The target is a YwqK family antitoxin from a Helicobacter toxin-antitoxin system, or possibly one domain of that protein. Its binding site spans a set of strands bearing both aromatic and charged side chains, the neighbouring loops, and a helical stretch near the C-terminus.

Target sequence: MLLKSVFIGFLSFHSVDTPILKECKTEADKISGCIEKKYDSNMKLWNEIPYKNGEIEGIEKWYYKNGNLEIETPYKNGKFEGIEKWYNENGNLIKETPYKNGETHGDVKYYTKDGKLLALIKAENDKFISGKCFNDKALTNKDLAEMNKASYEKAYKYLQEICLEESDSK

Starting binder, a helical miniprotein of 67 residues: MDIVEEIVLYVLDNLTNLTKSEVYREVRGHFEEYVYDNDIEVSEEEEDEVLEEMMKLYYKEKKERKQ

This is the structural model for those sequences.
Amino acid sequence: MLLKSVFIGFLSFHSVDTPILKECKTEADKISGCIEKKYDSNMKLWNEIPYKNGEIEGIEKWYYKNGNLEIETPYKNGKFEGIEKWYNENGNLIKETPYKNGETHGDVKYYTKDGKLLALIKAENDKFISGKCFNDKALTNKDLAEMNKASYEKAYKYLQEICLEESDSK
Amino acid sequence: MDIVEEIVLYVLDNLTNLTKSEVYREVRGHFEEYVYDNDIEVSEEEEDEVLEEMMKLYYKEKKERKQ
């Protein structure tokens, strides 16, 4: 049924909420718009994937077993597009990764567990090309080479060693 | 065929033109689904090692297929 809009008295009833997508039941639902939800064996939600026009579109979400948000990944037309956010199990933001057309591109930000900037690393075409610690200490070419081949856990640990270990910094 | 090889080959067979970041997310997603569907206990370090192995195998197999 079409709702006829009559603007009489502009009150707060025009609140804007993000549309709630129906859960995907069929492949046709992925065309019209739906969200796919994945559960573990204990019926705990661990992944939500939004679809539109047959492609991933919107914010994909990952959850820890404790129910807290782990990752928010923005998609446009089936490709990573926008700023991905990673959180620790306590809900603190630990990493922001800018994507353009499926590739890391822009300023990647890493945070300490208590929410302070740890490092800012510039990426282009899925590669880290320069970076600095929160105290402006520049990452060397060797540091960047290690970061580019490291997994997330190893990269984060490596940055903590570079940026937080003020071992007798005089 | 072990789970590492099974996931990697599935991604290679069914998805094309993936960036490195997209490959990582695909193998991670399939691995997490396997872990959760089978109620497997995996530490973050163990998962990290499995995903590194998957990434290495993916690009090894992709290179061999270009011949």

All structures and binding changes here came from computation on predicted interfaces, and none was measured.

The starting binder laid its second helix across the target's strands, while its third helix reached toward target Ser151 and Lys154. Each design was made from the best one so far, called the parent sequence. Edits always refer to binder residues.

## Design 1

Carrying Glu22→Pro/Arg28→Val/Gly29→Met, the binder was predicted to be greatly impaired in binding relative to the parent sequence. All three positions lay in the second helix, where Glu22 had formed a salt bridge with target Lys79, and Arg28 had paired with target Glu70 and rested against target Trp62. The variant could not be placed reliably, so its contacts were unknown. Lost charge pairs may have contributed, as may proline and valine, both poor helix formers.

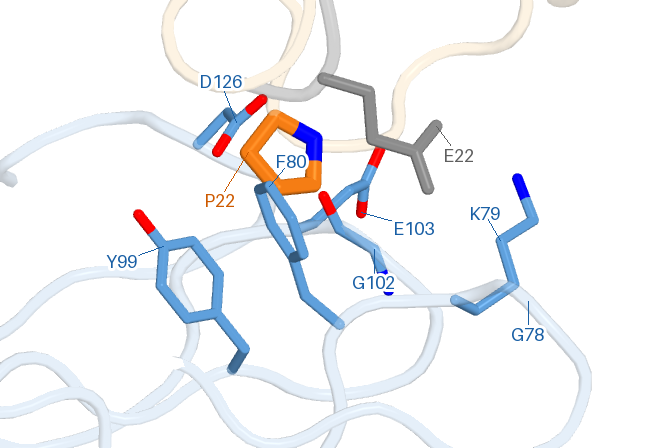
Glu22→Pro laid onto the earlier pose near target Lys79 and Phe80, with the old side chain gray, the new one orange and target residues blue. Only one of the repeated predictions is pictured each time, with dashes for its possible hydrogen bonds; the text counts only contacts that most of the models share.

## Design 2

For binding to the target, Tyr24→His/Glu44→Gln/Met55→Phe was predicted to be beneficial. Neither Tyr24 nor Met55 had kept a steady contact. In the second helix, His24 now lay against target Ser151 and Tyr152 and hydrogen-bonded to target Glu153. In the third, Phe55 met target Ala150, and neutral Gln44 removed a negative charge close to target Glu89 and Glu153. Any of these could have helped, and the design became the parent sequence.

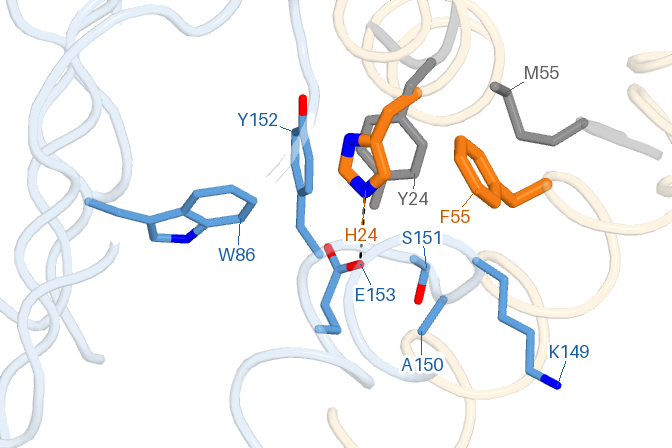
Tyr24→His and Met55→Phe beside target Ala150, Ser151, Tyr152 and Glu153.

## Design 3

With Arg25→Leu/Ile40→Leu, the modelled complex was likely far looser than with the parent sequence. Arg25, in the second helix, had bridged to target Glu60 while lying against target Trp62 and Phe80. Leucine cannot supply that charge, and no dependable pose emerged. Since Ile40 sat in a loop without steady contacts, the loss of arginine was the likelier cause.

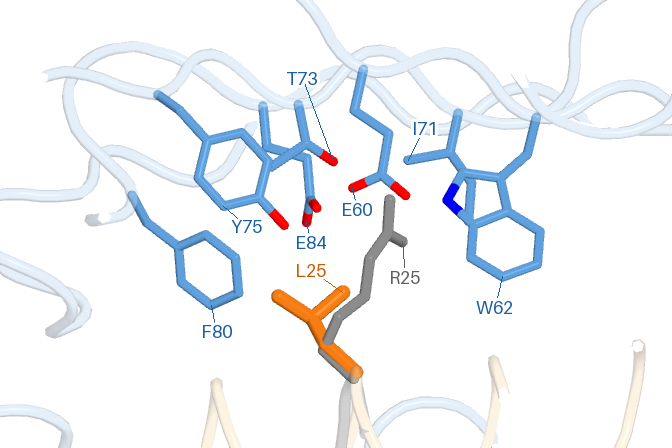
Arg25→Leu laid onto the earlier pose among target Glu60, Trp62 and Phe80.

## Design 4

Lys20→Ala/Arg25→Gly/Glu49→Asp yielded a binder predicted to grip the target much less firmly than the parent sequence. Lys20, at the start of the second helix, had hydrogen-bonded to target Asp126 and the backbone of target Asn148. Neither Ala20 nor Gly25 held a contact, and the binder adopted a different pose, with Asp49 of the third helix pairing with target Lys65. Trimming the long basic side chains probably removed anchors for the original orientation.

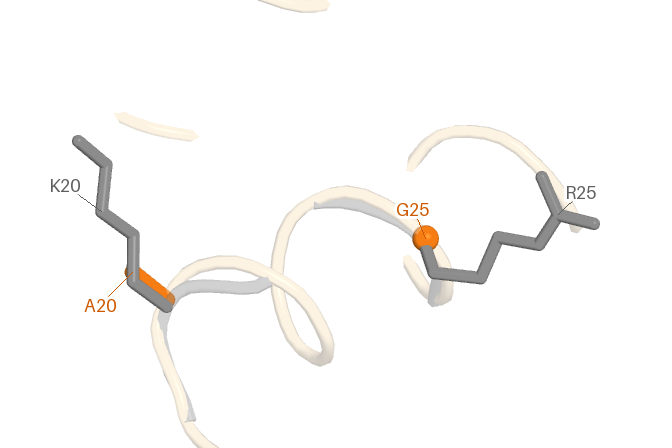
Arg25→Gly and Lys20→Ala, with the old binder laid onto the new pose and no target residue near enough to draw.

## Design 5

In simulations of the complex, the Glu32→Arg/Glu52→Asp variant was predicted to bind far more favorably than the parent sequence. Glu32, in the second helix, had lain against target Trp46 and Trp62. Arg32 kept the Trp46 contact and took over from binder Arg28 in pairing with target Glu70, while Arg28 gained contact with target Ile71. In the third helix, the shorter Asp52 preserved the hydrogen bonds to target Ser151 and nestled against it.

Replacing an acid with a base near target Glu70 plausibly helped, though the edits were not tested separately. Both were carried forward.

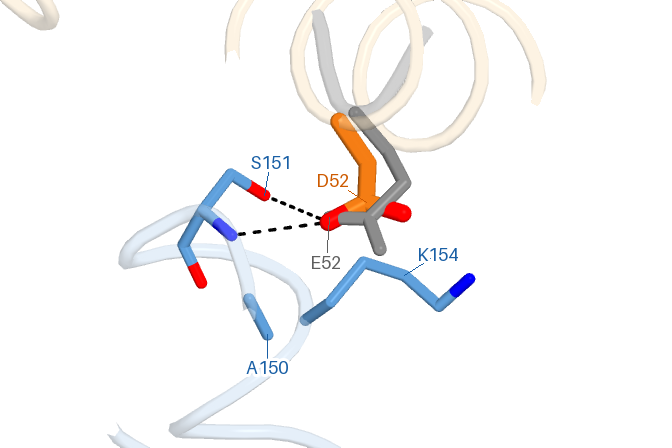
Glu52→Asp beside target Ala150, Ser151 and Lys154.

## Design 6

Carrying Arg28→Lys/Gly29→Phe/Phe31→Tyr, the binder was predicted to be improved in binding over the parent sequence. Within the second helix, Gly29 had only grazed target Trp46 and Trp62, whereas Phe29 lay against both and reached target Lys38 and Asn47. Lys28 retained the contacts with target Trp62 and Ile71 and added salt bridges to target Glu70 and Glu153. Position 31 stayed clear of the target.

The ring probably filled unused space while the lysine complemented nearby acids. Methionine at 29 had come with a poor outcome in design 1, but alongside quite different edits. This design became the parent sequence.

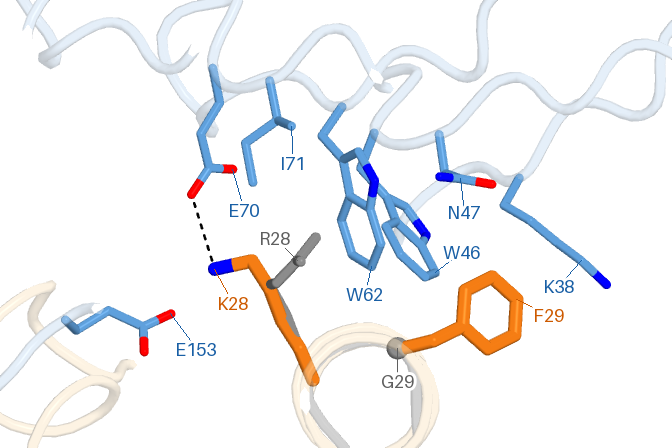
Arg28→Lys and Gly29→Phe among target Trp46, Trp62, Glu70 and Glu153.

## Design 7

For binding to the target, Arg25→Thr/Glu45→Trp was predicted to be strongly detrimental. Thr25 still touched target Phe80 but reached neither target Glu60 nor Trp62. Trp45, in the third helix, merely brushed target Lys157, as the glutamate had. This again suggested that position 25 needed length and positive charge.

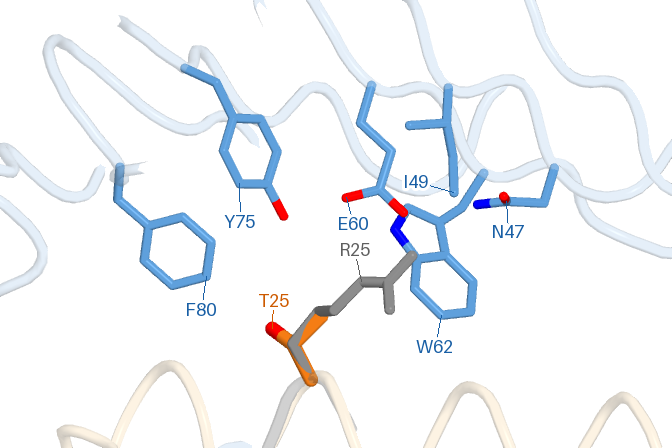
Arg25→Thr near target Glu60, Trp62 and Phe80.

## Design 8

With Arg25→Lys/Phe29→His/Arg32→Lys, the modelled complex was likely looser than with the parent sequence. Lys25 kept arginine's aromatic neighbours but paired with target Glu84 instead of Glu60. His29 stayed against the target's tryptophans and hydrogen-bonded to target Lys38 and Asn47, while Lys32 still bridged to target Glu70.

With so much preserved, the contacts gave no clear explanation. Arginine's flat guanidinium group and phenylalanine's nonpolar ring may have suited this aromatic surface better.

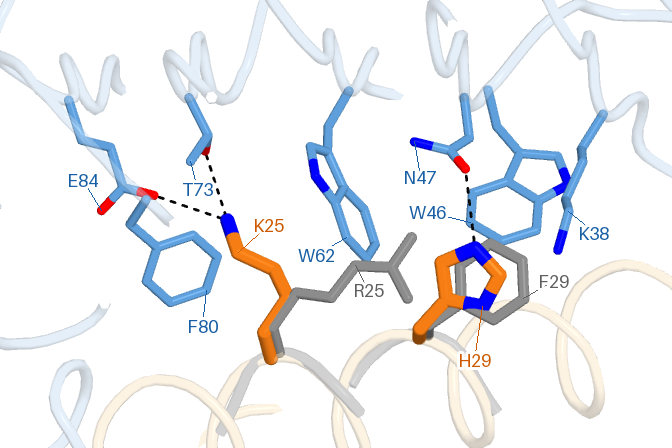
Arg25→Lys and Phe29→His among target Lys38, Trp46, Trp62, Phe80 and Glu84.

## Design 9

Glu22→Asn/Glu49→Asp yielded a binder predicted to grip the target about as firmly as the parent sequence, which was retained. Asn22 gave up the salt bridge to target Lys79 and most of the contact with target Phe80, while Asp49 kept glutamate's pairing with target Lys154. Binder Lys20 gained hydrogen bonds to the backbone of target Met147 and Ala150. Either these compensated or the Lys79 bridge was worth little.

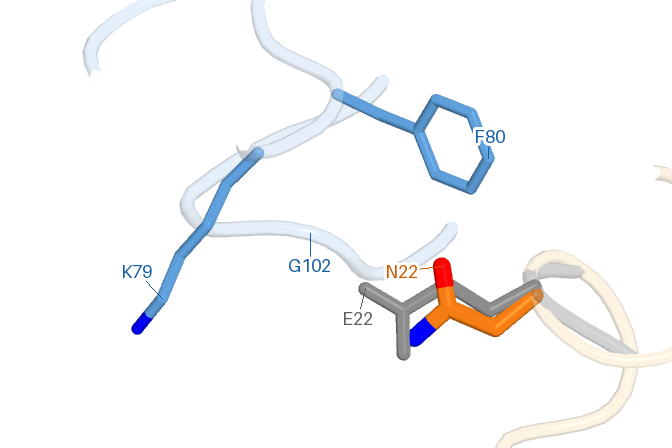
Glu22→Asn near target Lys79, Phe80 and Gly102.

## Design 10

In simulations, the Glu22→Asn/Asp39→Gly/Glu45→Asp variant was predicted to bind about as favorably as the parent sequence. Asn22 again lost target Lys79, and Gly39, in the loop after the second helix, lost a hydrogen bond to target Ser41. Asp45 formed a salt bridge with target Lys157. Such polar contacts may have mattered little because water competes for the same groups.

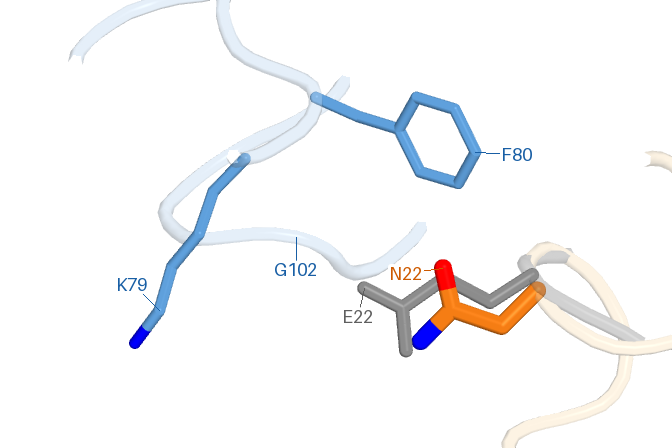
Glu22→Asn beside target Lys79 and Phe80.

## Design 11

Carrying Ser43→Thr/Glu49→Asp/Glu61→Arg, the binder was predicted to be essentially unchanged in binding from the parent sequence. Loop position 43 and third-helix position 61 had no lasting target contact before or after, which probably explains why even a charge reversal passed unnoticed. Asp49 maintained the bridge to target Lys154.

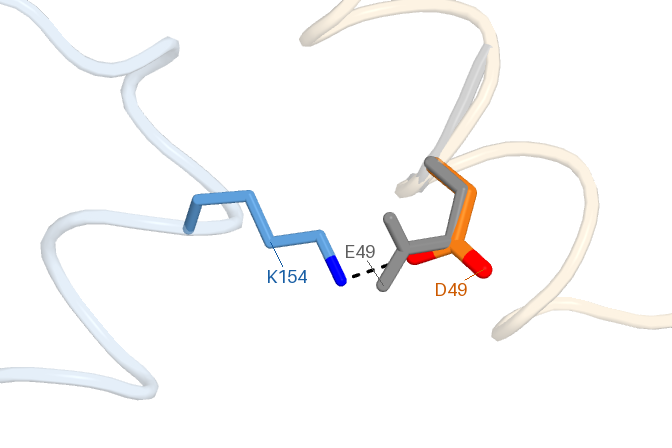
Glu49→Asp next to target Lys154.

## Design 12

For binding to the target, Lys20→Ala/Glu22→Pro/Lys56→Gly was predicted to be highly detrimental. Ala20 lost all of lysine's contacts with target Asp126, Asn148 and Tyr152. Pro22 still touched target Phe80 but could not pair with target Lys79, and neighbouring binder Ser21 lost its hydrogen bonds to target Tyr99 and Thr104.

Since Asn22 had been tolerated, the missing Lys79 bridge seemed a weaker explanation than a disturbed start to the second helix. Gly56 replaced a lysine that scarcely met the target, but may have destabilized the third helix.

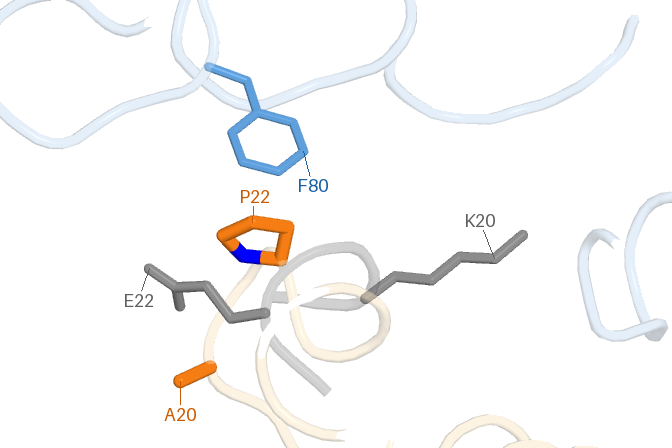
Lys20→Ala and Glu22→Pro, with the old binder laid onto the new pose near target Phe80.

## Design 13

With Asn17→Asp/Glu22→Asn/Lys66→Glu, the modelled complex was likely no different in strength from that of the parent sequence. Loop position 17 and position 66, near the binder's end, remained out of steady contact. Asn22 once more gave up target Lys79, and binder Lys20 again found the backbone of target Met147 and Ala150.

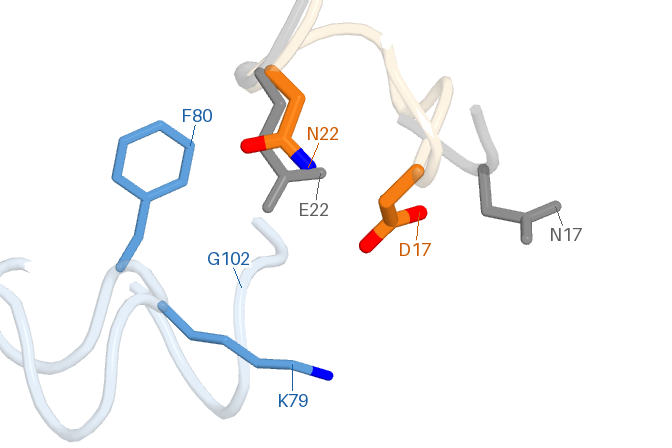
Glu22→Asn and Asn17→Asp, with target Lys79, Phe80 and Gly102.

## Design 14

Glu22→Asn/Glu45→Asp/Glu49→Asp yielded a binder expected to grip the target about as firmly as the parent sequence. The bridge to target Lys79 disappeared, Asp45 gained one to target Lys157, and Asp49 held on to target Lys154. Combining these previously tolerated edits revealed no hidden benefit.

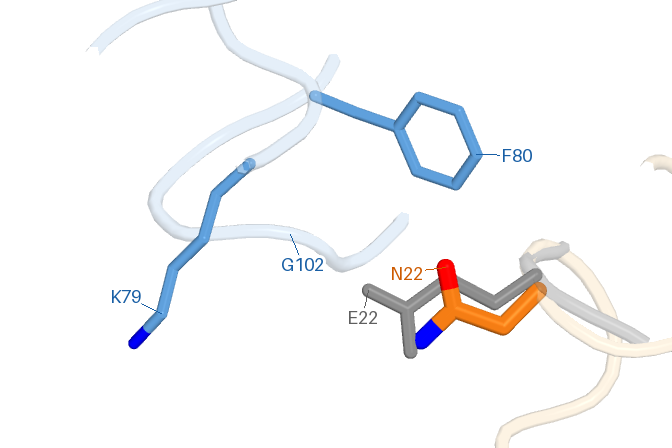
Glu22→Asn alongside target Lys79, Phe80 and Gly102.

## Design 15

In simulations, the Lys20→Tyr/Glu22→Tyr/Lys28→Asn variant was predicted to bind less favorably than the parent sequence. Tyr20 preserved the hydrogen bonds to target Asp126 and Asn148 but lost target Tyr152. Tyr22 traded the Lys79 bridge for a hydrogen bond to the backbone of target Phe80 and contact with target Gly102.

Asn28 kept only target Trp62, losing target Ile71, Glu70 and Glu153. Removing positive charge from between those acids was a plausible cause, though the tyrosines may have contributed.

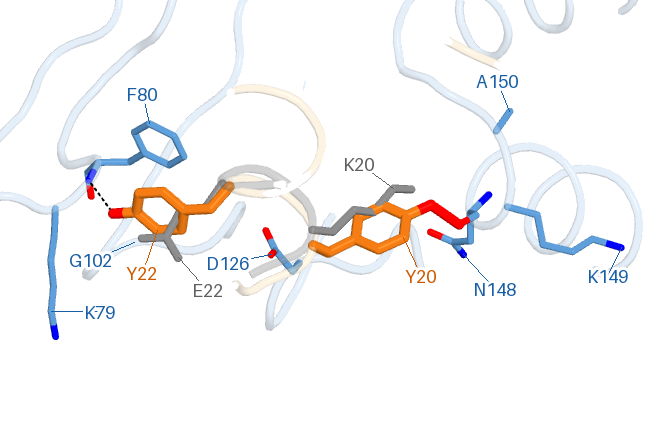
Lys20→Tyr and Glu22→Tyr near target Phe80, Gly102, Asp126 and Asn148.

## Design 16

Carrying Asp2→Thr/Glu49→Asp, the binder was predicted to be about level with the parent sequence in binding. Position 2, at the N-terminus, engaged the target in neither form. Asp49 again paired with target Lys154, whose long, flexible side chain could presumably reach either acid.

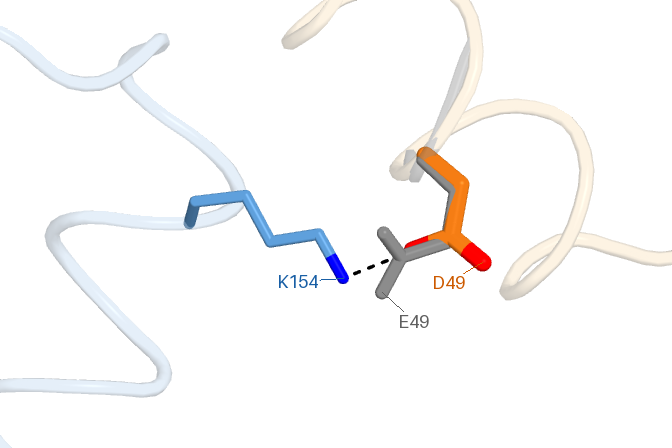
Glu49→Asp beside target Lys154.

## Design 17

For binding to the target, Asp39→Gly/Glu45→Asp was predicted to be neutral. As in design 10, the hydrogen bond to target Ser41 vanished and a salt bridge to target Lys157 appeared. The outcome was the same with binder Glu22 intact, suggesting that these exchanges were minor or cancelled out.

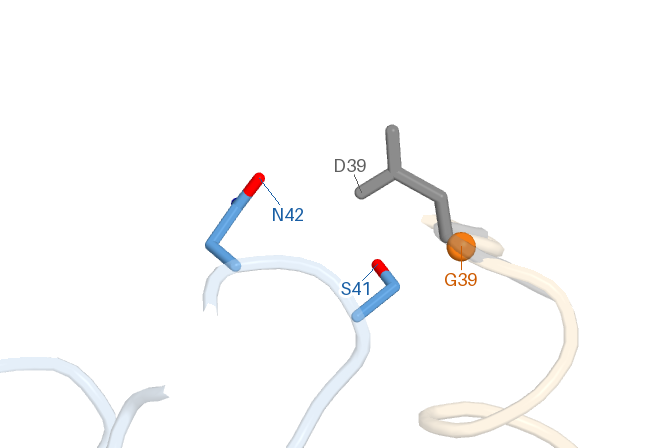
Asp39→Gly near target Ser41 and Asn42.

## Design 18

With Leu15→Phe/Glu22→Leu/Gln44→Glu, the modelled complex was likely about as tight as with the parent sequence. Leu22 kept the contact with target Phe80 without the charge pair, and loop position 15 stayed uninvolved. Restored Glu44 made no steady contact and brought no evident penalty. That hinted that His24 or Phe55 had mattered more in design 2, although the surroundings had since changed.

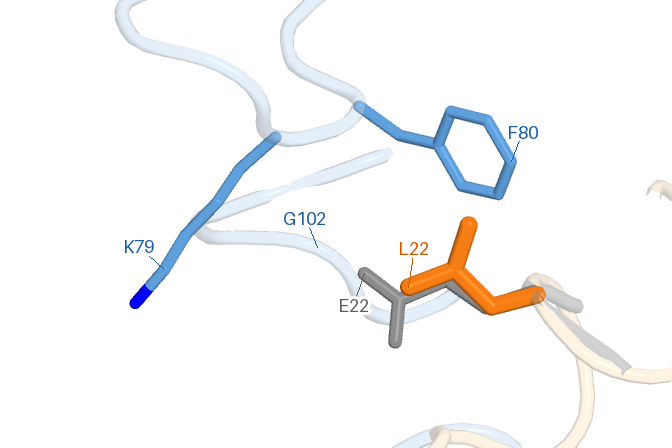
Glu22→Leu near target Lys79, Phe80 and Gly102.

## Design 19

Thr19→Ser/Glu26→Leu/Val27→Ile yielded a binder predicted to grip the target about as firmly as the parent sequence. Ser19, just before the second helix, kept threonine's hydrogen bonds to target Asp126 and the backbone of target Gly102, so the hydroxyl appeared sufficient. Positions 26 and 27, within that helix, stayed off the interface.

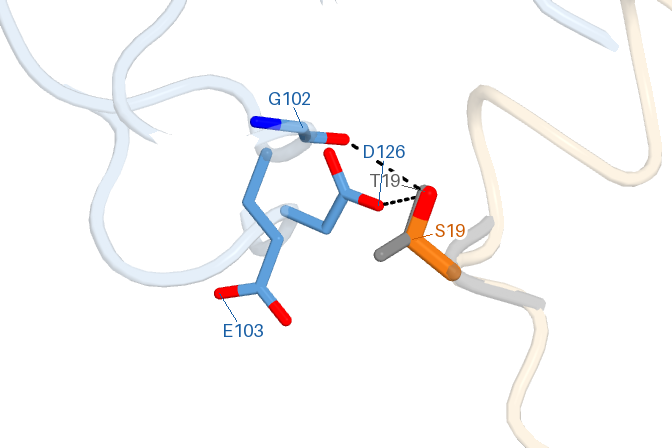
Thr19→Ser beside target Gly102, Glu103 and Asp126.

## What the target wants

The best binder overall was design 6, which also carried the edits of designs 2 and 5. It had a confidently modelled interface and was predicted to bind far better than the starting binder.

Final sequence: MDIVEEIVLYVLDNLTNLTKSEVHREVKFHYREYVYDNDIEVSQEEEDEVLDEMFKLYYKEKKERKQ

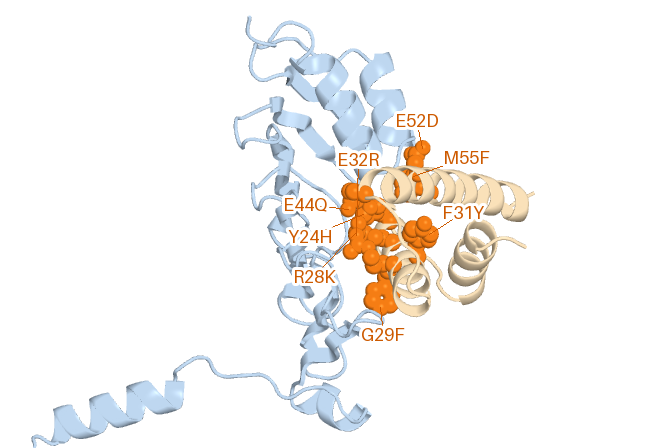
The whole final complex, with the target pale blue, the binder pale orange and side chains that differ from the start as orange spheres.

The predictions favored a second helix that presented long, basic side chains where the target mixed aromatic rings with acids. On the binder, that meant Arg25 against target Glu60, Trp62 and Phe80, Lys28 between target Glu70 and Glu153, and Arg32 beside target Trp46 and Glu70. Binder Phe29 added a nonpolar ring against the target's tryptophans, while the unedited Glu33 and Tyr36 extended the contact toward target Lys38 and Lys65.

At the start of that helix, the favored arrangement was a small hydroxyl residue at 19, Lys20 and Ser21, all gathered around target Asp126. Binder His24, Asp52 and Phe55 supplied a polar ring, a short acid and a nonpolar ring for the target stretch from Lys149 to Lys154. Position 22 accepted glutamate, asparagine or leucine, and either acid served at 45 and 49.

The predictions argued against replacing Arg25, shortening Lys20 to alanine, removing the charge at 28 or putting proline at 22. Each came with poorer computed binding whenever it was tried, though always in the company of other edits.